# Substitutions in a nanobody against a Seminavis robusta glutaredoxin domain

The target is a glutaredoxin domain-containing protein from Seminavis robusta.

Target sequence: MGQGLCKPDVSAVEVTSNERQDVEKLIKTEPVVVFVKTFCPHCLSTKQLLKSHNVEMTVIDLNKEADGHKTQAVLFAIAKQKTVPNTFIGGEHIGGNDDLQKLAKPGLLKEILNQHNIPNSF

Starting nanobody, numbered sequentially along the chain: QVQLVESGGGLVQAGGSLRLSCAASESTELINRMGWFRQAPGPEREFVATIRVNSGAKYYRNSVKGRFTISRDNAKNTVYLQMNNMKPEDTAVYYCAALARKKGSGDSFKIYWGQGTQVTVSS

Predicted structure:
């Protein structure tokens, strides 16, 4: 249900190769990137989990971007995820809040962060 | 959807070696990582080792570095844990784990667990 609030239709949006390259560069260069929308409960849960374990993150709020819908279309093209939150760690696509929480529970998220040399207190 | 079958557990003397195997069933889901966790008597299951399927990159718990080696046979969808110079503190139930997600989707993955295999190191 919460994902329905964060689920725009980006399948018909055309994007340029430059727009794609910009998003890919951000994902590749920033240790942790979380794409969010304002008032998305799952986005809050993702940010709270990471913040509570001292993980520095770059948060991109698609509602505050003039071309947020194009960014979201690029994310669908590269990671096949239409929804927010959309989390990348060390350039690796992690996924939504459910994906992140499932990795955290058995300690796998800690190991992924450590694999990318990202400080954390998990 | 992904089924994990473990083998190779047993009793070994301290200083000895064992090799664990974990075969993953064929699946429409793509396996991202496979690895091993263990649980000694007590509440917590601890990380031992993982291998990334696409890159082959390997990661180990510090206490097993240099003694344990994880490897993968891509053709058979099987991971191995070679455990050398074993110590009594390595005694645990060892669980194979696989992180898999649907092909073409980045937002619906699952963690699959084997049933566990007992490893006992006698002094």
């Amino acid at each position: 249900m919460g994902q329905g609030l964060c689920k725009p239709d980006v399948s018909a949006v055309e994007v340029t190769s430059n727009e794609r390259q910009d998003v890919e560069k951000l994902i590749k260069t920033e240790p942790v990137v979380v794409f969010v929308k304002t008032f998305c409960p799952h986005c809050l849960s993702t940010k709270q989990l990471l913040k509570s374990h001292n993980v520095e993150m770059t948060v991109i709020d698609l509602n505050k971007e003039a071309d947020g819908h194009k960014t979201q279309a690029v994310l669908f093209a590269i990671a096949k995820q239409k929804t927010v939150p959309n989390t990348f760690i060390g350039g690796e696509h992690i996924g939504g809040n459910d994906d992140l929480q499932k990795l955290a529970k058995p300690g796998l998220l800690k190991e992924i962060l450590n694999q990318h040399n990202i400080p954390n207190s998990f | 959807q992904v089924q994990l079958v473990e083998s190779g557990g047993g009793l070994v003397q301290a200083g000895g070696s064992l090799r664990l195997s974990c075969a993953a069933s064929e699946s429409t889901e793509l396996i991202n990582r496979m690895g091993w966790f263990r649980q000694a008597p007590g509440p917590e299951r601890e990380f031992v080792a993982t291998i990334r399927v696409n890159s082959g990159a390997k990661y180990y718990r510090n206490s097993v570095k240099g003694r344990f080696t994880i490897s993968r046979d891509n053709a058979k969808n099987t991971v191995y844990l070679q455990m050398n110079n074993m110590k009594p503190e390595d005694t645990a139930v060892y669980y194979c784990a696989a992180l898999a997600r649907k092909k073409g989707s980045g937002d619906s993955f699952k963690i699959y667990w084997g049933q566990g295999t007992q490893v006992t190191v006698s002094s």

Every structure and every effect on binding here is a computational prediction, not a measurement.

1. Binding-wise, the R33T variant is predicted to be severely impaired relative to the reference, the best design so far and initially the starting nanobody. In CDR1, R33 forms a salt bridge with target E92, lies against target I112 and hydrogen-bonds to target Q115. Threonine is short and uncharged, so it probably cannot take over these roles, and the variant has no reliable modelled placement.

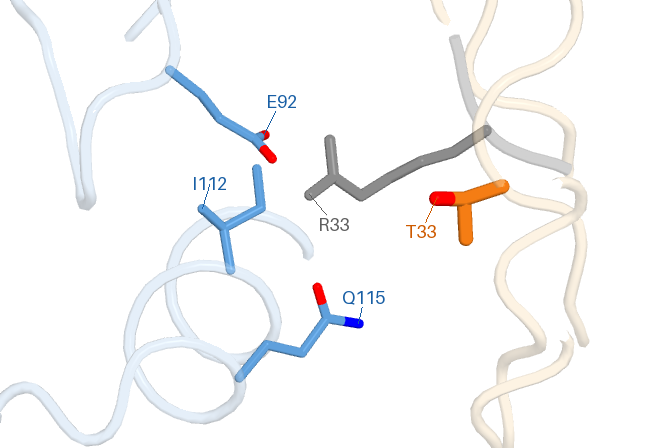
R33T beside target E92, I112 and Q115, with the old side chain gray, the new one orange and target residues blue. Each close-up shows one of several predicted models, with close polar atoms joined by dashes; the description keeps to bonds found in a majority of the models.

2. Next comes F109Y in CDR3: predicted binding worsens. F109 hydrogen-bonds to target D99 through its backbone, which tyrosine could also do. The added hydroxyl may be hard to accommodate, but the variant's pose is too uncertain to tell.

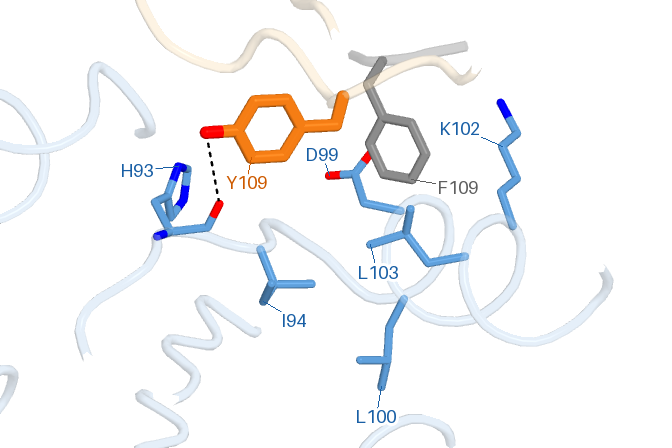
F109Y with target I94, D99, K102 and L103.

3. The N32Y, G104Q, D107L variant is likely to bind far less avidly than the reference. The original residues only graze target E92, K80 and D99, respectively. The variant finds no dependable pose, and such slight contacts do not explain so large a loss.

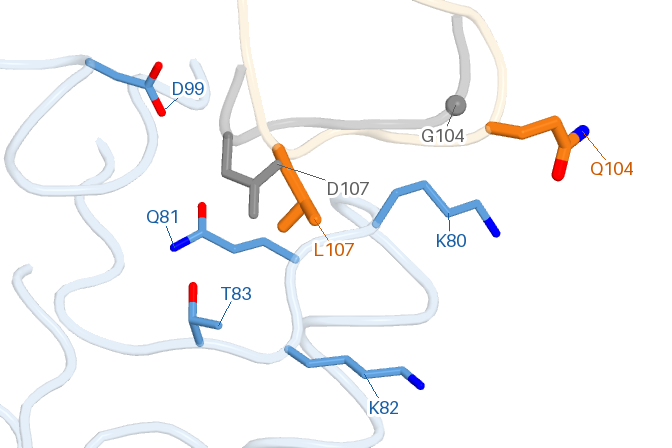
D107L and G104Q near target K80, Q81 and D99.

4. With G106P, binding is predicted to be impaired. G106 in CDR3 brushes target K80 and Q81. Proline restricts the backbone and removes its amide hydrogen, which may disturb the loop, although the resulting complex is too uncertain to show this.

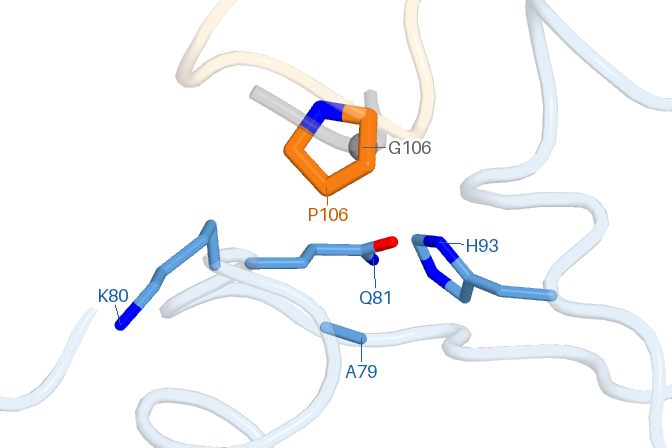
G106P near target K80 and Q81, with the variant laid onto the earlier design's pose.

5. For R33V, S108K and I111V together, predicted binding worsens sharply. Besides removing the R33 network, they alter a serine that skims target D99 and shorten an isoleucine resting on target P106. No clear pose emerges. The missing arginine is a plausible cause, given variant 1, but is not isolated here.

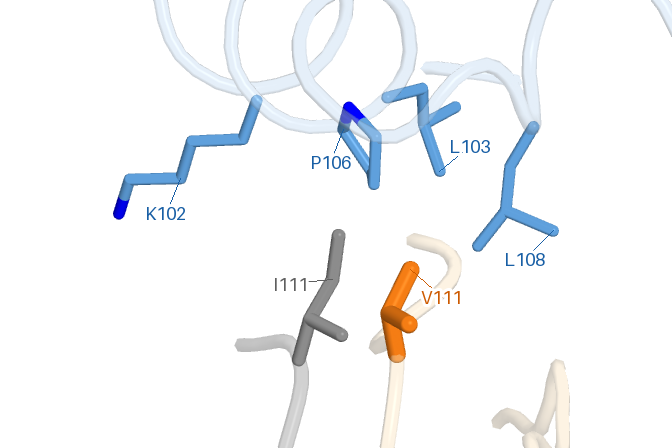
I111V with target L103, P106 and L108.

6. The R33L, R101Q, G104R variant is likely to bind much more weakly than the reference. R101 in CDR3 hydrogen-bonds to target H93 and to the backbone of target H93 and I94, while G104 is peripheral. Two well-connected arginines disappear at once, and either could account for the failure to settle on the target.

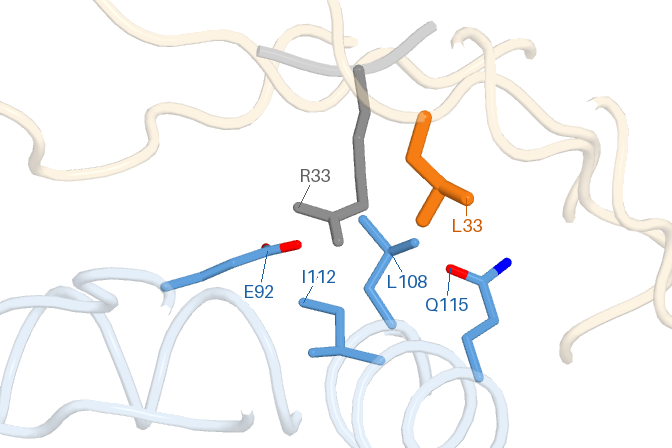
R33L with target E92, I112 and Q115.

7. Binding-wise, the L99I, G106P, I111N variant is predicted to be severely impaired. Binder L99 and I111 make nonpolar contacts with target L103 and P106, respectively. Reshaping one and making the other polar may compound the cost of the proline, though no trustworthy pose is available to check.

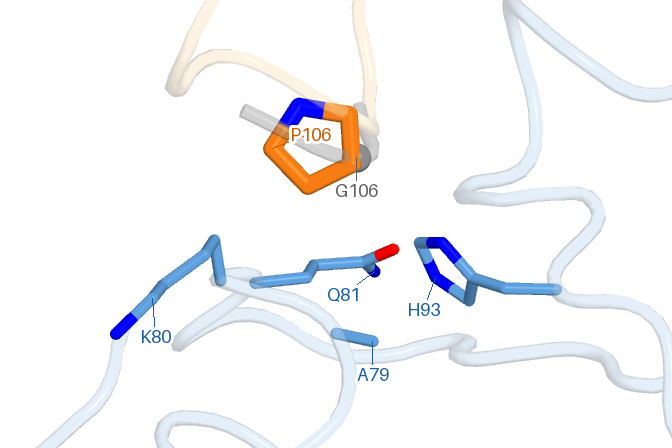
G106P near target K80, Q81 and H93.

8. With R33F, Y59W and G106S, predicted binding holds at about the same level, and the reference is kept. The nanobody shifts on the target. F33 makes no lasting contact, and S106 just reaches target T83. In CDR2, Y59 lay against target Q115, whereas W59 also covers target E92 and I112.

Binder R52 trades its salt bridge to target E92 for a hydrogen bond to the target H93 backbone, R101 loses some hydrogen bonds, and binder F47 and T50 meet target L108. New contacts apparently offset the lost ones, so R33 is replaceable in this arrangement.

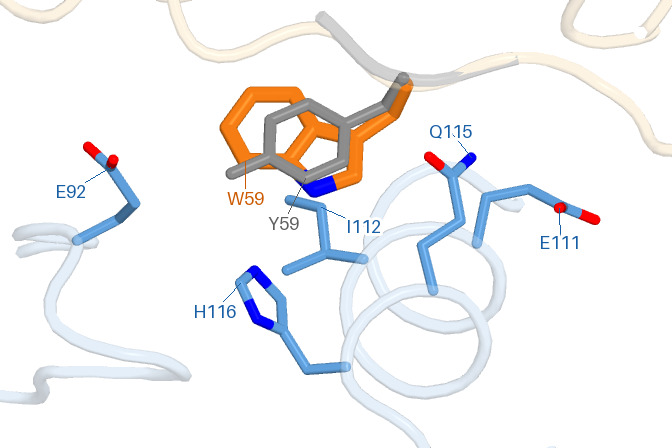
Y59W with target E92, I112 and Q115, with the old binder laid onto the new pose.

9. The D107Y variant is likely to bind about as well as the reference, which stays in place. D107 scarcely meets target D99, while the tyrosine lies against target K80, Q81 and H93, and binder I111 gains contact with target L103. There is room for a ring here, but extra contact need not bring a benefit.

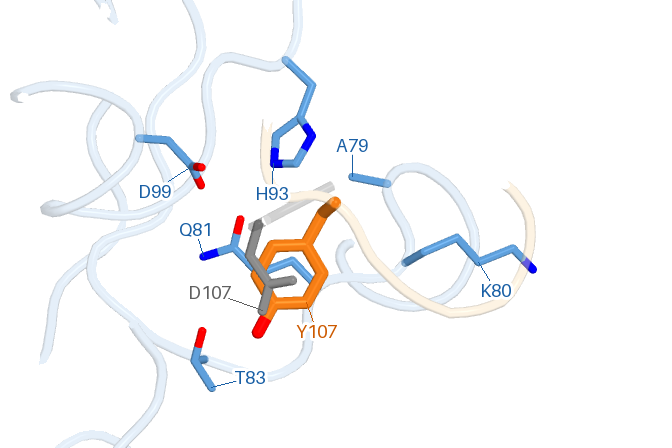
D107Y with target K80, Q81, H93 and D99.

10. Binding-wise, the Y59R variant is predicted to be greatly improved, and it becomes the reference. Arginine keeps the tyrosine's contact with target Q115, adds one with target N114 and forms a salt bridge with target E111. Its long chain can lie along this helix while its positive tip pairs with the glutamate, which probably explains the gain.

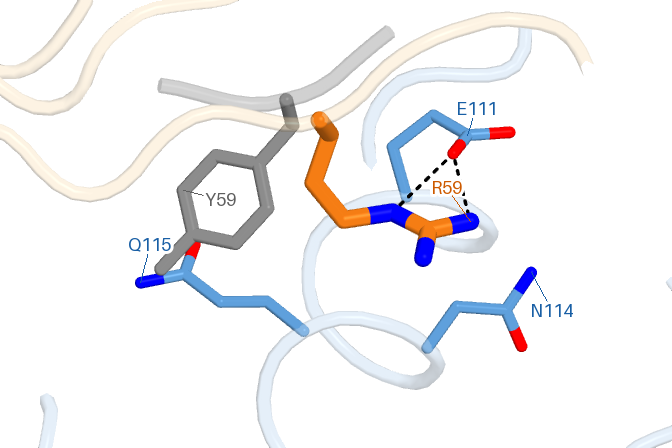
Y59R with target E111, N114 and Q115.

11. Next is A57R in CDR2: predicted binding worsens. The alanine hardly reaches target Q115, whereas arginine lies against it and hydrogen-bonds to its backbone. Elsewhere, binder F109 loses contact with target L103. These changes do not clearly explain the decline.

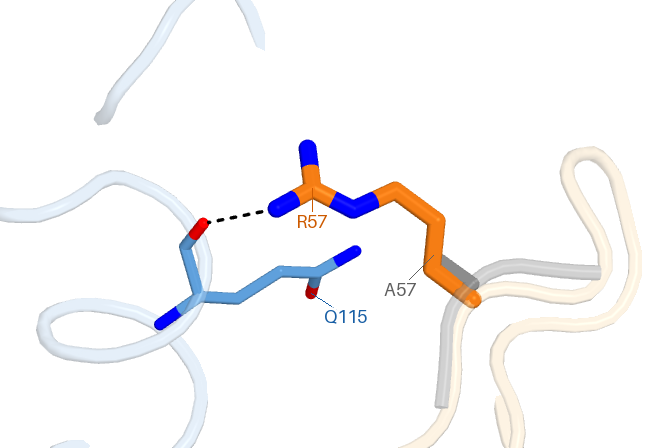
A57R with target Q115.

12. The G106D variant is likely to bind far less avidly than the reference. The glycine grazes target K80, and an acidic residue might seem suited to that lysine-rich loop. Yet the variant cannot be placed reliably, so nearby opposite charge is evidently not enough.

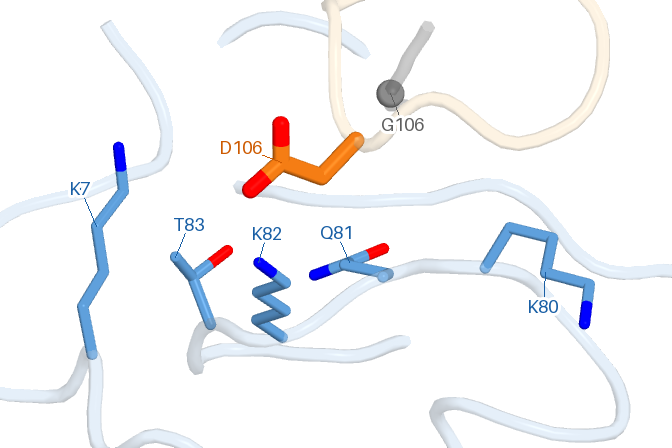
G106D near target K80, Q81 and K82.

13. With K58L, K103P and G106D, binding is predicted to be severely impaired. Neither binder lysine has a stable contact with the target, and the pose is again unresolved. G106D alone produces a large loss, and its companions do not rescue it.

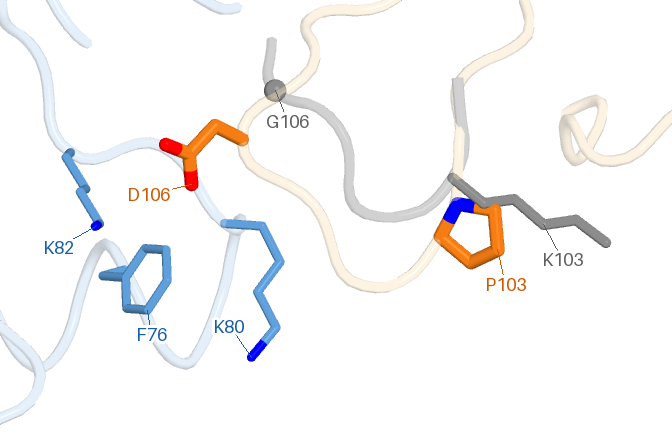
G106D and K103P near target F76, K80 and K82.

14. For R101I, D107H and F109T, predicted binding worsens sharply. I101 keeps none of the arginine's hydrogen bonds, while H107 gains contact with target K80, Q81 and H93. In the reference, F109 lies against target I94, D99 and L103, with backbone hydrogen bonds to target D99 and K102. T109 keeps the D99 interactions and bonds to the I94 backbone, but gives up L103 and K102. Losing the arginine, the ring or both probably outweighs the additions.

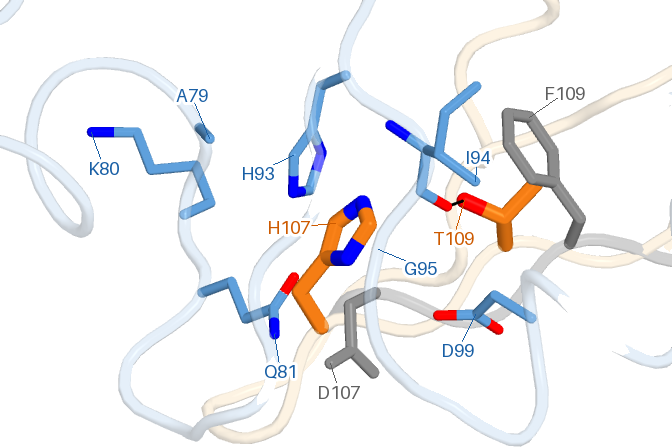
F109T and D107H with target K80, Q81, H93, I94 and D99.

15. The G106L variant is likely to bind much more weakly than the reference. Leucine replaces the glycine's light touch on target K80, and no convincing pose results. Three chemically different single substitutions have now fared poorly here, suggesting that this loop, as it stands, benefits from glycine's small size or flexibility.

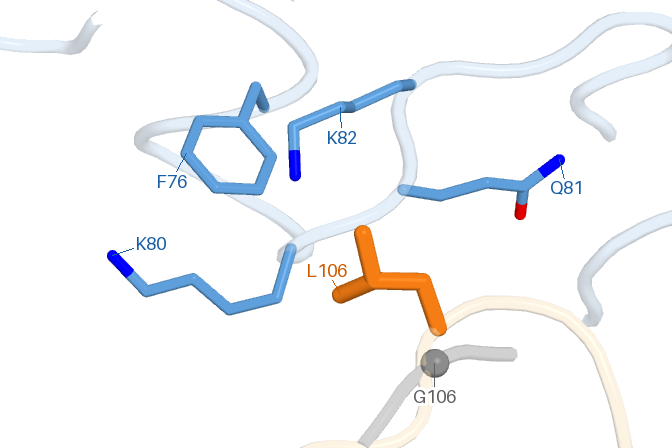
G106L near target F76, K80, Q81 and K82.

16. Binding-wise, the A57R, S105V, G106D variant is predicted to be improved, and it becomes the reference. R57 again engages target Q115, and F109 again leaves target L103. Where S105 had no lasting contact, V105 rests against target F76 and K82. D106 lies along target Q81 and K82, making a backbone-to-backbone hydrogen bond with target K80 and another bond to the K82 backbone.

A57R and G106D are each unfavorable alone, so context matters. Valine's nonpolar contact may seat the loop so that aspartate can form its bonds, but S105V is never tested alone and the gain belongs to the trio.

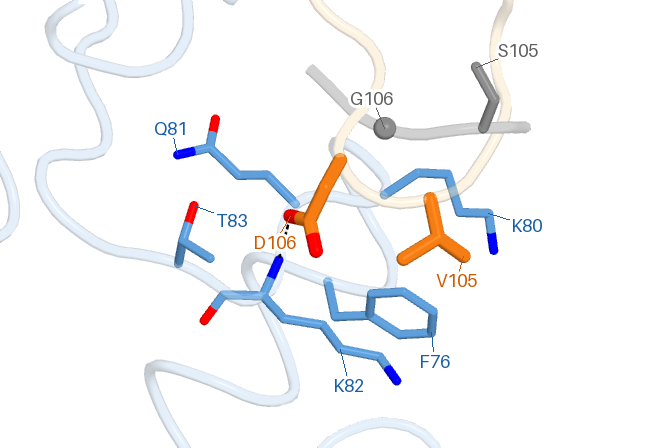
G106D and S105V with target F76, K80, Q81 and K82.

17. With N32K, R59Y and D107G, predicted binding worsens sharply. Y59 retains target Q115 but loses the contact with target N114 and the salt bridge to target E111. K32 drops a faint contact with target E92, and G107 only skims the surface. Binder R52, R57 and R101 also lose contacts, although F109 regains target L103. The missing salt bridge is a likely contributor.

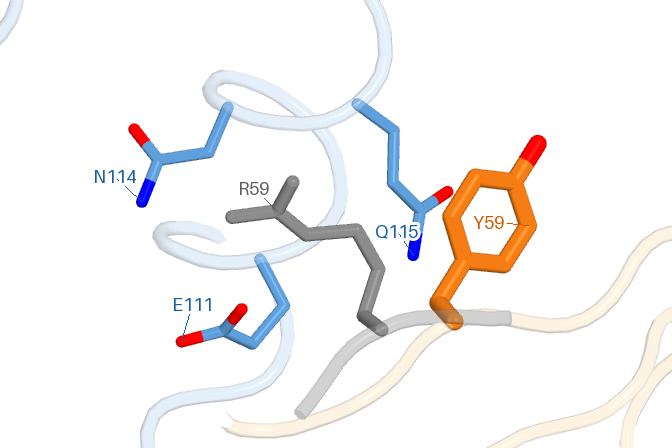
R59Y with target E111, N114 and Q115.

18. The R59Y variant is likely to bind far less avidly than the reference. The pose shifts, and tyrosine hydrogen-bonds to target E92 and H116 while lying against target L108, E111, I112 and Q115. Binder F47 gains contacts, but R33, R101 and V105 each lose one, and the E111 salt bridge is gone. This reversal of variant 10 supports the importance of arginine here, even though tyrosine touches more residues.

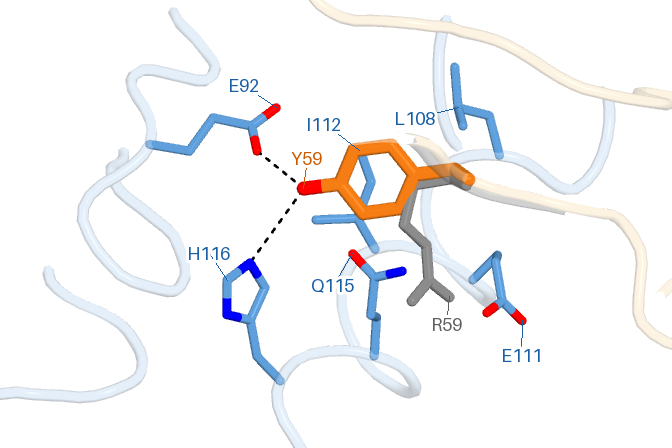
R59Y with target E92, E111, Q115 and H116, with the old binder laid onto the new pose.

The best design overall is variant 16, carrying A57R, Y59R, S105V and G106D. Its interface is modelled with confidence, and it is predicted to bind far better than the starting nanobody.

Final sequence: QVQLVESGGGLVQAGGSLRLSCAASESTELINRMGWFRQAPGPEREFVATIRVNSGRKRYRNSVKGRFTISRDNAKNTVYLQMNNMKPEDTAVYYCAALARKKGVDDSFKIYWGQGTQVTVSS

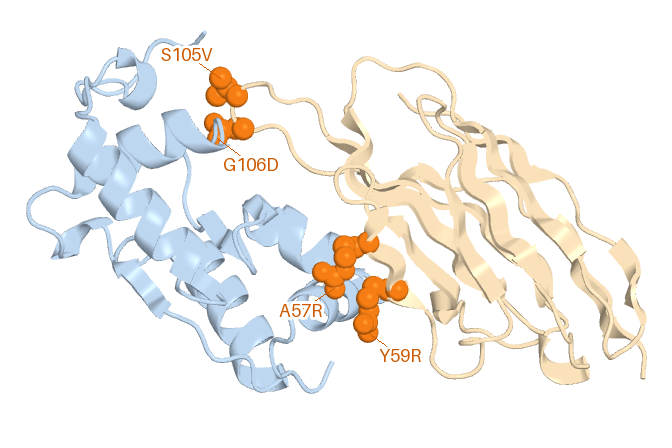
The final complex, with the target pale blue, the binder pale orange and side chains that differ from the start as orange spheres.

The predictions favor a binder that meets the target's glutamates with arginines. The clearest case is binder R59 at target E111, while binder R33 and R52 pair with target E92. Binder R101 supplies hydrogen bonds to the target strand at H93 and I94. Nonpolar side chains complete the surface: binder L99 on target L103, F109 on target I94, and F37, I111 and W113 around target P106 and L108, though most are not tested individually.

At target F76 and the K80 to K82 loop, the predictions favor binder V105 and D106 as a set with R57. Without that set, they favor glycine at binder position 106 and alanine at 57. They argue against threonine at 33 and tyrosine at 59 or 109, and they show that adding contacts does not always improve predicted binding.